# Mutating an antibody Fv against a DUF2635 protein

The target is a DUF2635 domain-containing protein from Alphaproteobacteria.

Target sequence: MTNFFLKPALGADGAPVLVRDPETHVPLSALGEWKQAVPYWMRRLRDGDVIDATPVADAVDRPRKRRPEPTAD

Starting Fv, with each chain numbered sequentially: VH: QVQLQQSGPGLVKPSGTLSLTCAVSGASVSINGSLSWVRQSPGRGLEWIGGILGGLMIEYSPSLKSRVTMSVDQPKNQFSLHLTSVTAADTAVYYCARKKEYVIYWGQGTLVTVSS VL: DIQLTQSPSSLSVSVGDRVTITCRASQAIRRQLAWYQQKPGKAPKLLLYAVSNLQSGVPSRFSGSGSGTDFTLTISSLQPEDFATYYCQHSAFKYFFGGGTKVEIK

The two are predicted to dock like this:
């Protein structure tokens, strides 16, 4: 199953929006978590409740040594 | 680093099909962020044409959805735009784009002119 | 769909002026709002993301603020290279763009 690394979007006050996992009911970590590309998470992405922070080096079968640029490239 | 390189003809006949391709390097087209096509013309400014989210969900701008198709070619790591039944109103600079987190990465732009 | 209304549509200003450009969303949006600079014949260049975060390599005279429906780009002291058109942009998945603000030399 396709996975992506998701973080909560920032709310109006700059704090992470509360987003709970529908199965565990645990709030999504502000540091991000791996989630499967199921309808629930796809809808949250589409609606802007979560941000796709998946590392760019995942284009291969498994991550090679990767380093996302610490600054915007 | 992620780079987007556009290709495709810059001249299209009226009633024809506009076809552009965006080659992505440094990231996968199938799972990383969202992929979009955007166009810019003097009359309408910047206009989102459509996008692919997570390689799975495709949406098109309501004003164009009857004429637009987007697709992904995973082996070539490319995604494409097809706009049918073009008129002079479709003359614009076309950009492919990839959004990751808060940042949009733009292709170089392709001026497409619809003229006989 | 969300409409972004920029004002003013154009400005005539001098080097050294403080420039303020506003962007109003038709409904409240989260902090996924960016500002772009565009010069003729070039793709848009990112200045600020997430309302107020300065993109790497962008001078500190550019700043952003706002929340909800009202957002502002400020150039504290305009430089000659800042004459350009500026766009606000909102996106979660779909992209929404302001109509642009052309900043011209007086």
């Amino acid at each position: 199953m396709t996975n992506f690394f998701l973080k909560p979007a920032l709310g109006a006050d700059g704090a992470p929006v509360l987003v709970r996992d529908p199965e565990t009911h645990v709030p999504l970590s502000a540091l991000g978590e791996w989630k499967q590309a199921v309808p629930y998470w796809m809808r949250r992405l589409r609606d802007g409740d979560v941000i796709d922070a998946t590392p760019v080096a995942d284009a291969v079968d498994r991550p090679r040594k990767r380093r996302p640029e610490p600054t915007a490239d | 680093q992620v780079q987007l390189q556009q290709s495709g003809p810059g001249l299209v006949k009226p009633s024809g099909t506009l076809s552009l391709t965006c080659a992505v390097s440094g990231a996968s087209v199938s799972i990383n962020g969202s992929l979009s096509w955007v166009r810019q013309s003097p009359g309408r400014g910047l206009e989102w044409i459509g996008g692919i989210l997570g390689g799975l969900m495709i949406e098109y701008s309501p004003s164009l959805k009857s004429r637009v198709t987007m697709s992904v070619d995973q082996p070539k790591n490319q995604f494409s735009l097809h706009l049918t039944s073009v008129t002079a109103a479709d003359t614009a600079v076309y950009y492919c784009a990839r959004k990751k987190e808060y940042v949009i990465y733009w292709g170089q732009g392709t001026l497409v002119t619809v003229s006989s | 769909d969300i409409q972004l209304t920029q004002s003013p549509s154009s400005l005539s200003v001098s080097v050294g002026d403080r420039v303020t450009i506003t962007c109003r969303a038709s409904q409240a949006i989260r902090r996924q709002l960016a500002w772009y600079q565009q010069k003729p014949g070039k793709a848009p260049k990112l200045l600020l993301y997430a309302v107020s975060n300065l993109q790497s390599g962008v001078p500190s005279r550019f700043s952003g603020s706002g929340s909800g429906t009202d957002f502002t780009l400020t150039i504290s002291s305009l430089q000659p290279e800042d004459f350009a058109t500026y766009y606000c942009q909102h996106s979660a998945f779909k992209y929404f763009f302001g109509g642009g603000t052309k900043v011209e030399i007086k």

All structures and binding effects described here are computed, and none has been tested experimentally.

## 1. Heavy Gly55→Leu, light Arg30→Ser and Ala92→Pro

Heavy Gly55, in CDR-H2, has no lasting target contact. Light Arg30, in CDR-L1, meets target Val17 and forms a salt bridge with Asp49, while light Ala92, in CDR-L3, grazes target residues 45–48. Introducing these mutations is predicted to raise binding, and this mutant becomes the parent.

The new side chains contribute little contact, but light Gly68 gains a backbone hydrogen bond with target Ala12. A small serine and a rigid proline may help the light chain settle despite the lost salt bridge, though no mutation is tested alone.

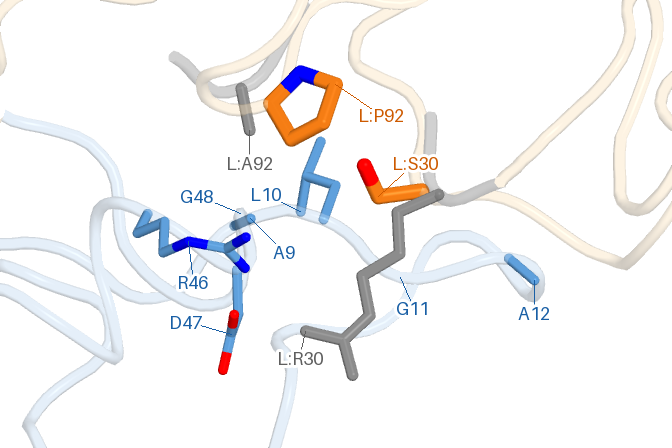
Light Arg30→Ser and Ala92→Pro near target residues 9–12 and 46–48, with old side chains gray, new ones orange and the target blue. The close-ups each come from a single predicted structure, whose polar contacts are dashed; the description keeps to bonds found in a majority of the models.

## 2. Heavy Leu56→Met and Tyr102→Ile, light Ile29→Leu

Heavy Leu56 rests against target Ala37 and Met42, and light Ile29 brushes target Gly11 and Ala12. Heavy Tyr102, in CDR-H3, contacts target Ile51 and hydrogen-bonds to the Leu10 backbone. If these mutations were made, binding would probably be compromised.

Heavy Ile102 still reaches target Ile51 but has no hydroxyl to offer Leu10, and heavy Met56 misses target Ala37. Either loss may contribute.

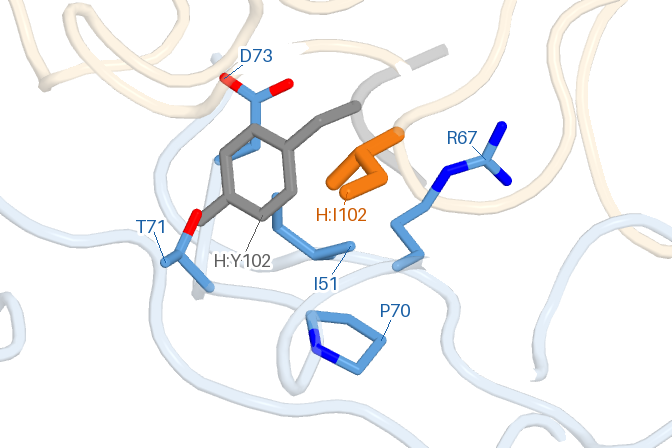
Heavy Tyr102→Ile, with the parent overlaid on the new pose, and target Ile51, Arg67, Pro70, Thr71 and Asp73.

## 3. Heavy Lys100→Tyr and Tyr102→Phe, light Arg31→Leu

Heavy Lys100 hydrogen-bonds to the backbone of target Asp52 and Thr54. Heavy Tyr102 and light Arg31 both engage target Leu10. The combination is likely a major setback.

The Fv repositions, with heavy Tyr100 lying along target Ala53, Thr54 and Val56. Light Leu31 keeps its Leu10 contacts, but heavy Phe102 cannot make the tyrosine's hydrogen bond. The missing hydroxyl and the lost arginine charge are both possible causes.

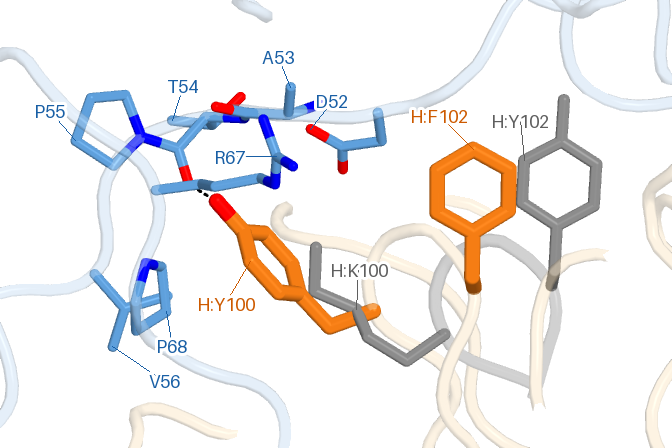
Heavy Lys100→Tyr and Tyr102→Phe with target residues 52–56, Arg67 and Pro68.

## 4. Light Ser30→Gly and Arg31→Lys

Light Ser30 skims target residues 10–12 and Gly48, and light Arg31 lies against target Leu10, sharing a backbone hydrogen bond with it. Introducing this pair is expected to lower binding sharply.

Light Lys31 keeps that bond but leans toward target Gly14. The hydrogen bonds from heavy Tyr102 and light Gly68 disappear, although light Ser67 gains one to target Ala12. Glycine may loosen the loop, and lysine may fit less well than arginine despite sharing its charge.

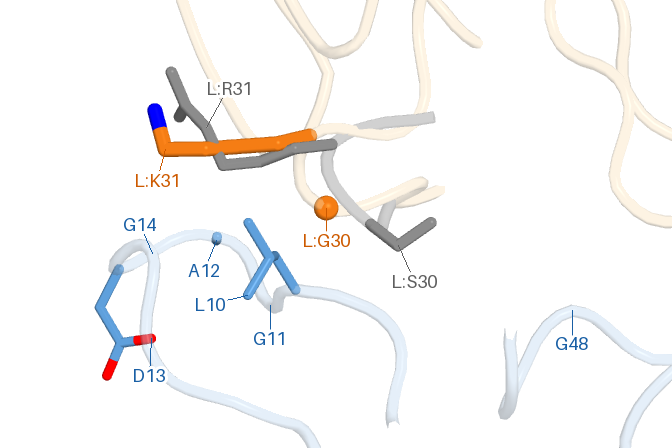
Light Ser30→Gly and Arg31→Lys beside target residues 10–14 and Gly48.

## 5. Heavy Leu56→Ile and Lys100→Tyr

Heavy Leu56 touches target Ala37 and Met42, while heavy Lys100 binds the backbone of target Asp52 and Thr54. If both were replaced, binding would probably be about the same, so the parent stays.

Heavy Ile56 retains only target Met42. Heavy Tyr100 hydrogen-bonds to the backbone of target Ala53 and Thr54 and reaches Val56. Its apparent tolerance here suggests that mutant 3 suffers from its other mutations.

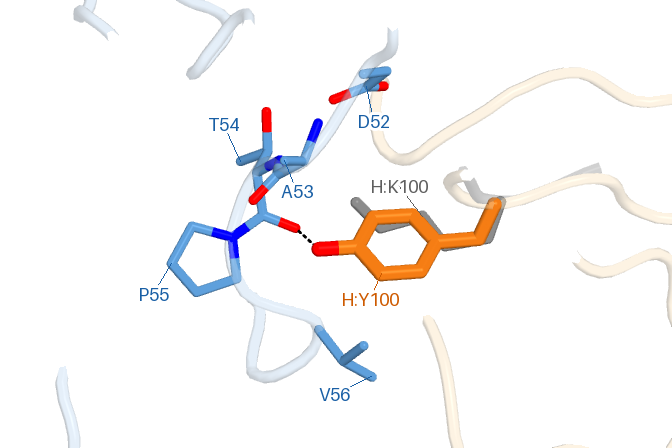
Heavy Lys100→Tyr alongside target residues 52–56.

## 6. Heavy Tyr102→Trp, light Pro92→Tyr

Heavy Tyr102 spans target Leu10 and Ile51, and light Pro92 sits lightly against target residues 46–48. Enlarging both is likely a severe setback.

Light Tyr92 presses more closely on those residues, but heavy Trp102 makes no hydrogen bond to target Leu10, and light Gly68 loses its bond to target Ala12. The larger rings may keep the Fv from seating properly.

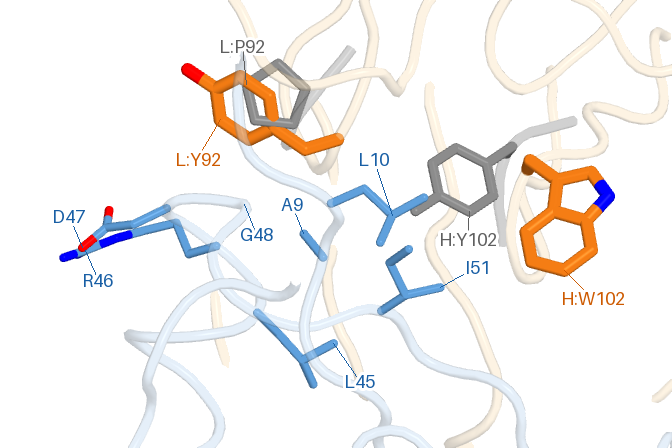
Heavy Tyr102→Trp and light Pro92→Tyr among target Ala9, Leu10, residues 45–48 and Ile51.

## 7. Heavy Met57→Trp, light Gln32→Leu

Heavy Met57 lies against target Arg46. Light Gln32 contacts target Ile51 and hydrogen-bonds to the Gly48 backbone. Introducing these mutations is predicted to lower binding.

Heavy Trp57 spreads across target Met42, Arg43 and Arg46. Light Leu32, however, cannot replace the glutamine's hydrogen bond, and the bond from heavy Tyr102 also goes. The added surface apparently fails to repay these polar losses.

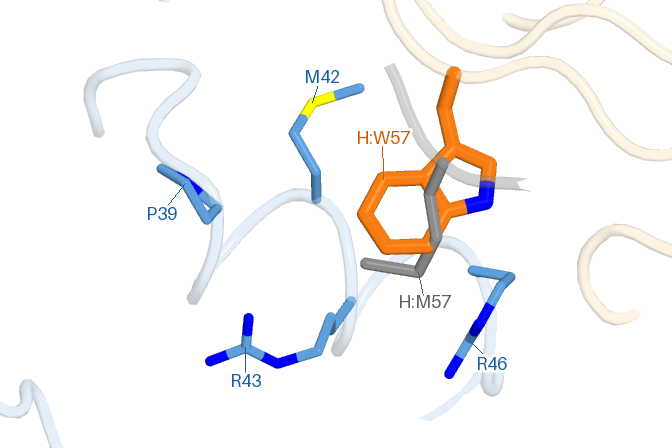
Heavy Met57→Trp with target Pro39, Met42, Arg43 and Arg46.

## 8. Heavy Asn32→His, Leu56→Lys and Lys100→Asn

Heavy Asn32, in CDR-H1, grazes target Asp52, Thr54 and Val56. Heavy Leu56 covers target Ala37 and Met42, and heavy Lys100 binds the target backbone. If these mutations were made, binding would probably change little, and the parent is kept.

Heavy His32 meets target Phe4 and Thr54 and hydrogen-bonds to Asp52, perhaps offsetting the nearly disengaged heavy Lys56 and Asn100. The heavy Tyr102 hydrogen bond is lost too, so it is apparently not indispensable.

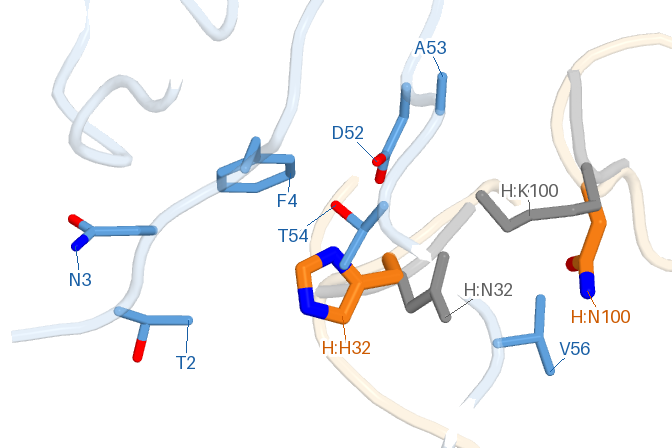
Heavy Asn32→His and Lys100→Asn near target residues 2–4, 52–54 and Val56.

## 9. Heavy Met57→Asp, light Arg31→His

Heavy Met57 contacts target Arg46, and light Arg31 contacts target Leu10. This pair is likely a setback.

Light His31 keeps Leu10 and adds target Ala12 and Gly14, but heavy Asp57 only brushes target Met42 and Arg46, forming no salt bridge. A short acid may be a poor substitute for methionine's nonpolar reach, though the histidine could also be responsible.

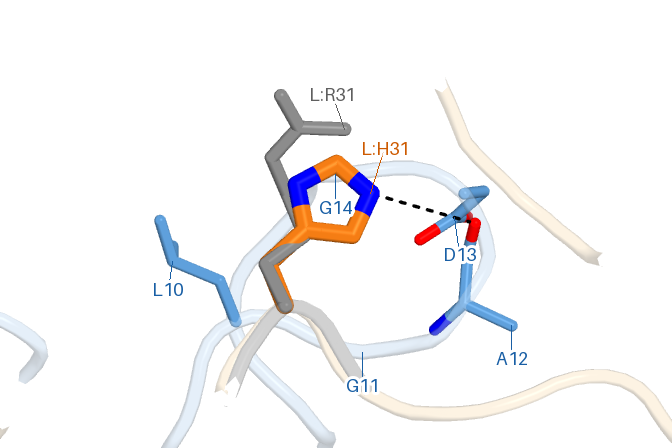
Light Arg31→His beside target residues 10–14.

## 10. Heavy Asn32→Phe and Glu101→Pro

Heavy Asn32 sits loosely near target Asp52, Thr54 and Val56, while heavy Glu101 rests against target Ile51 and Ala53. Introducing both mutations is expected to weaken binding greatly.

The Fv moves. Heavy Phe32 meets target Phe4 and Asp52, heavy Pro101 touches only Asp52, and heavy Tyr102 loses its hydrogen bond. Proline restricts the backbone and lacks an amide hydrogen, which may disturb CDR-H3 beside the target strand.

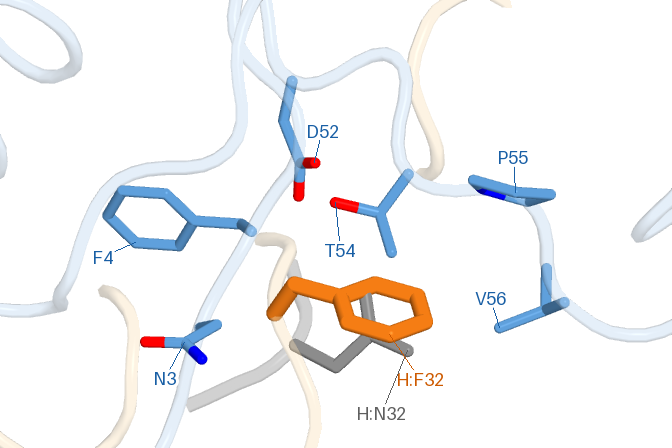
Heavy Asn32→Phe, with the parent overlaid on the new pose, and target Asn3, Phe4, Asp52 and residues 54–56.

## 11. Heavy Glu101→Ile, light Ser30→Leu and Pro92→Phe

Heavy Glu101 contacts target Ile51 and Ala53. Light Ser30 skims the target's Leu10 loop, and light Pro92 skims target residues 46–48. If all were replaced, binding would probably be badly compromised.

Light Leu30 reaches target Gly11 and Val17, and light Phe92 meets target Asp47 and Gly48, but heavy Ile101 makes little contact. The Fv is displaced, losing the hydrogen bonds from heavy Tyr102 and light Gln32. Hydrophobic bulk seems ill suited to this backbone-rich surface.

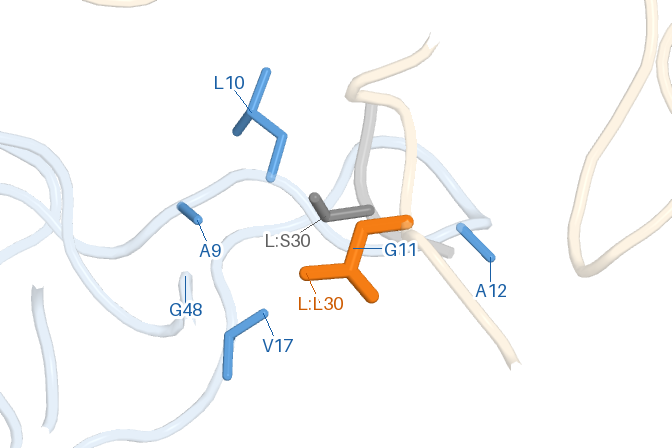
Light Ser30→Leu near target residues 9–12, Val17 and Gly48.

## 12. Heavy Tyr102→Asp, light Ile29→Val and Ser30→Leu

Heavy Tyr102 links target Leu10 and Ile51, while light Ile29 and Ser30 graze target Gly11 and Ala12. These mutations are likely a large setback.

Heavy Asp102 and light Val29 fall out of contact, light Leu30 again meets target Gly11 and Val17, and the Fv reorients. Aspartate is probably too short and polar to cover target Ile51.

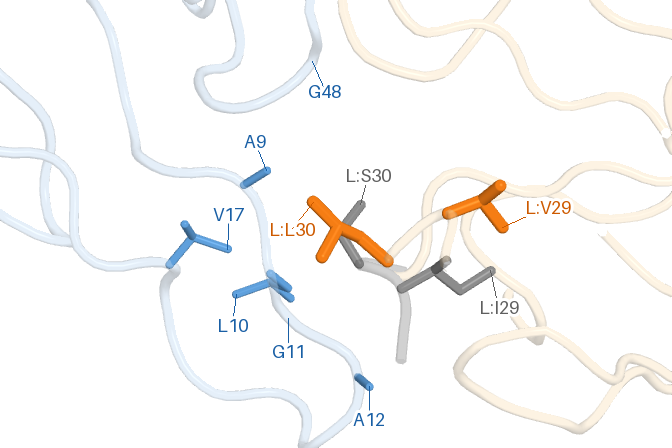
Light Ile29→Val and Ser30→Leu with target residues 9–12, Val17 and Gly48.

## 13. Light Ile29→Leu and Phe93→Trp

Light Ile29 brushes target Gly11 and Ala12, and light Phe93 lies against target Arg46. Introducing these conservative mutations is predicted to lower binding substantially.

Both new residues keep the same partners, although light Gly68 loses its bond to target Ala12. The contacts do not readily explain so large an effect.

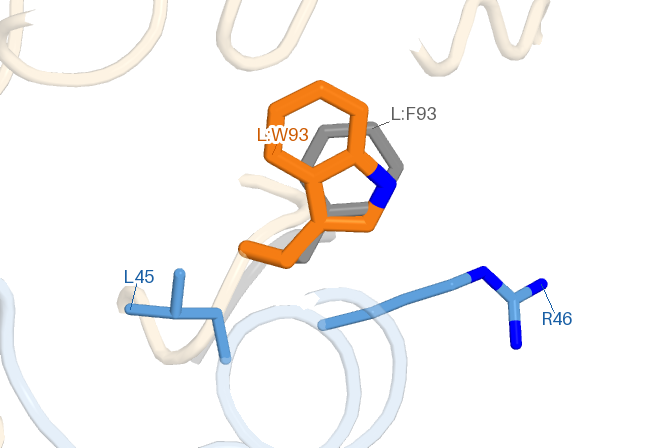
Light Phe93→Trp beside target Leu45 and Arg46.

## 14. Heavy Ile31→Val and Gly33→Lys

In CDR-H1, heavy Ile31 grazes target Phe4 and Asp52, and heavy Gly33 hydrogen-bonds to Asp52 through its backbone. If these mutations were made, binding would probably be improved, and this mutant becomes the parent.

Heavy Lys33 extends across target Phe4, Asp52 and Thr54 and hydrogen-bonds to the Asn3 backbone. Heavy Val31 meets target Val56, heavy Leu53 gains target Phe4, and heavy Glu101 forms a salt bridge with target Lys7. Lysine's long stem and polar tip plausibly suit this mixed surface, though the valine may share the credit.

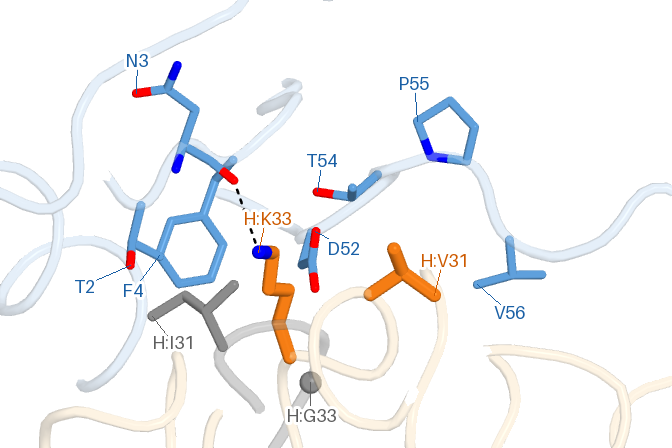
Heavy Ile31→Val and Gly33→Lys with target residues 2–4, Asp52 and residues 54–56.

## 15. Light Ser30→Glu and Phe93→Trp

Light Ser30 skims the target's Leu10 loop, and light Phe93 contacts target Arg46. This pair is likely a major setback.

Light Glu30 touches target Gly11 and hydrogen-bonds to the Ala12 backbone, while light Trp93 stays on target Arg46. However, the Fv moves, and heavy Lys33 loses target Asn3, Phe4 and Asp52. Tryptophan, shared with mutant 13, may fit poorly but is never tested alone.

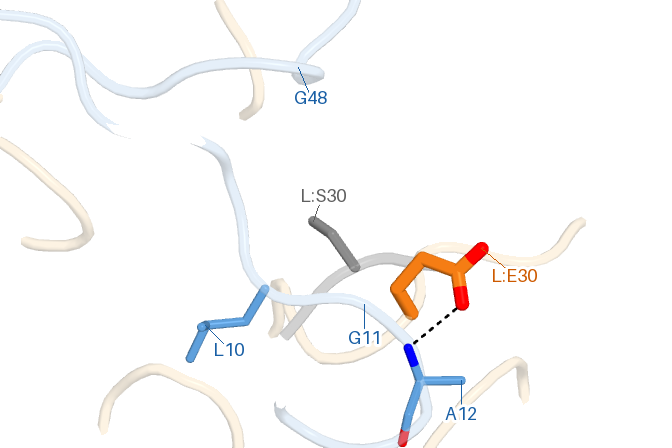
Light Ser30→Glu near target residues 10–12 and Gly48.

## The resulting design

Mutant 14 is the best overall, with predicted binding far better than that of the starting Fv. It carries heavy Ile31→Val, Gly33→Lys and Gly55→Leu, and light Arg30→Ser and Ala92→Pro.

Final sequence: VH: QVQLQQSGPGLVKPSGTLSLTCAVSGASVSVNKSLSWVRQSPGRGLEWIGGILGLLMIEYSPSLKSRVTMSVDQPKNQFSLHLTSVTAADTAVYYCARKKEYVIYWGQGTLVTVSS VL: DIQLTQSPSSLSVSVGDRVTITCRASQAISRQLAWYQQKPGKAPKLLLYAVSNLQSGVPSRFSGSGSGTDFTLTISSLQPEDFATYYCQHSPFKYFFGGGTKVEIK

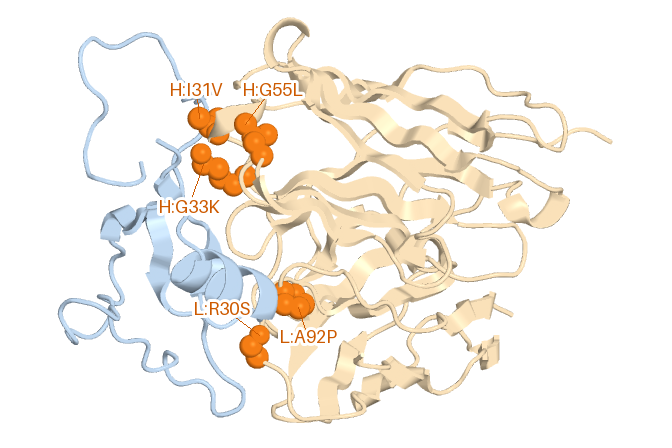
The final complex, with the target pale blue, the Fv pale orange and the mutated side chains as orange spheres.

The predictions favor a binder that combines modest nonpolar contact with hydrogen bonds to the target's backbone. Around target Phe4 and Asp52, they favor a long, polar-tipped lysine at heavy 33 and a compact valine at heavy 31, with heavy Glu101 pairing with target Lys7. Target Leu10, Gly48 and Ile51 are best served by heavy Tyr102, light Arg31 and light Gln32. Target Arg46 takes nonpolar contact from heavy Met57 and light Phe93 and a counter-charge from heavy Glu59. Heavy 56 and 100 appear more tolerant.

Because the mutations come in groups, the cautions are inferences. The predictions disfavor replacing heavy Tyr102, Glu101 or light Arg31, exchanging light Ser30 for glycine or a larger residue, and placing bigger rings at light 92 or 93. Extra contact at one position seems to help little when it unseats the rest of the interface.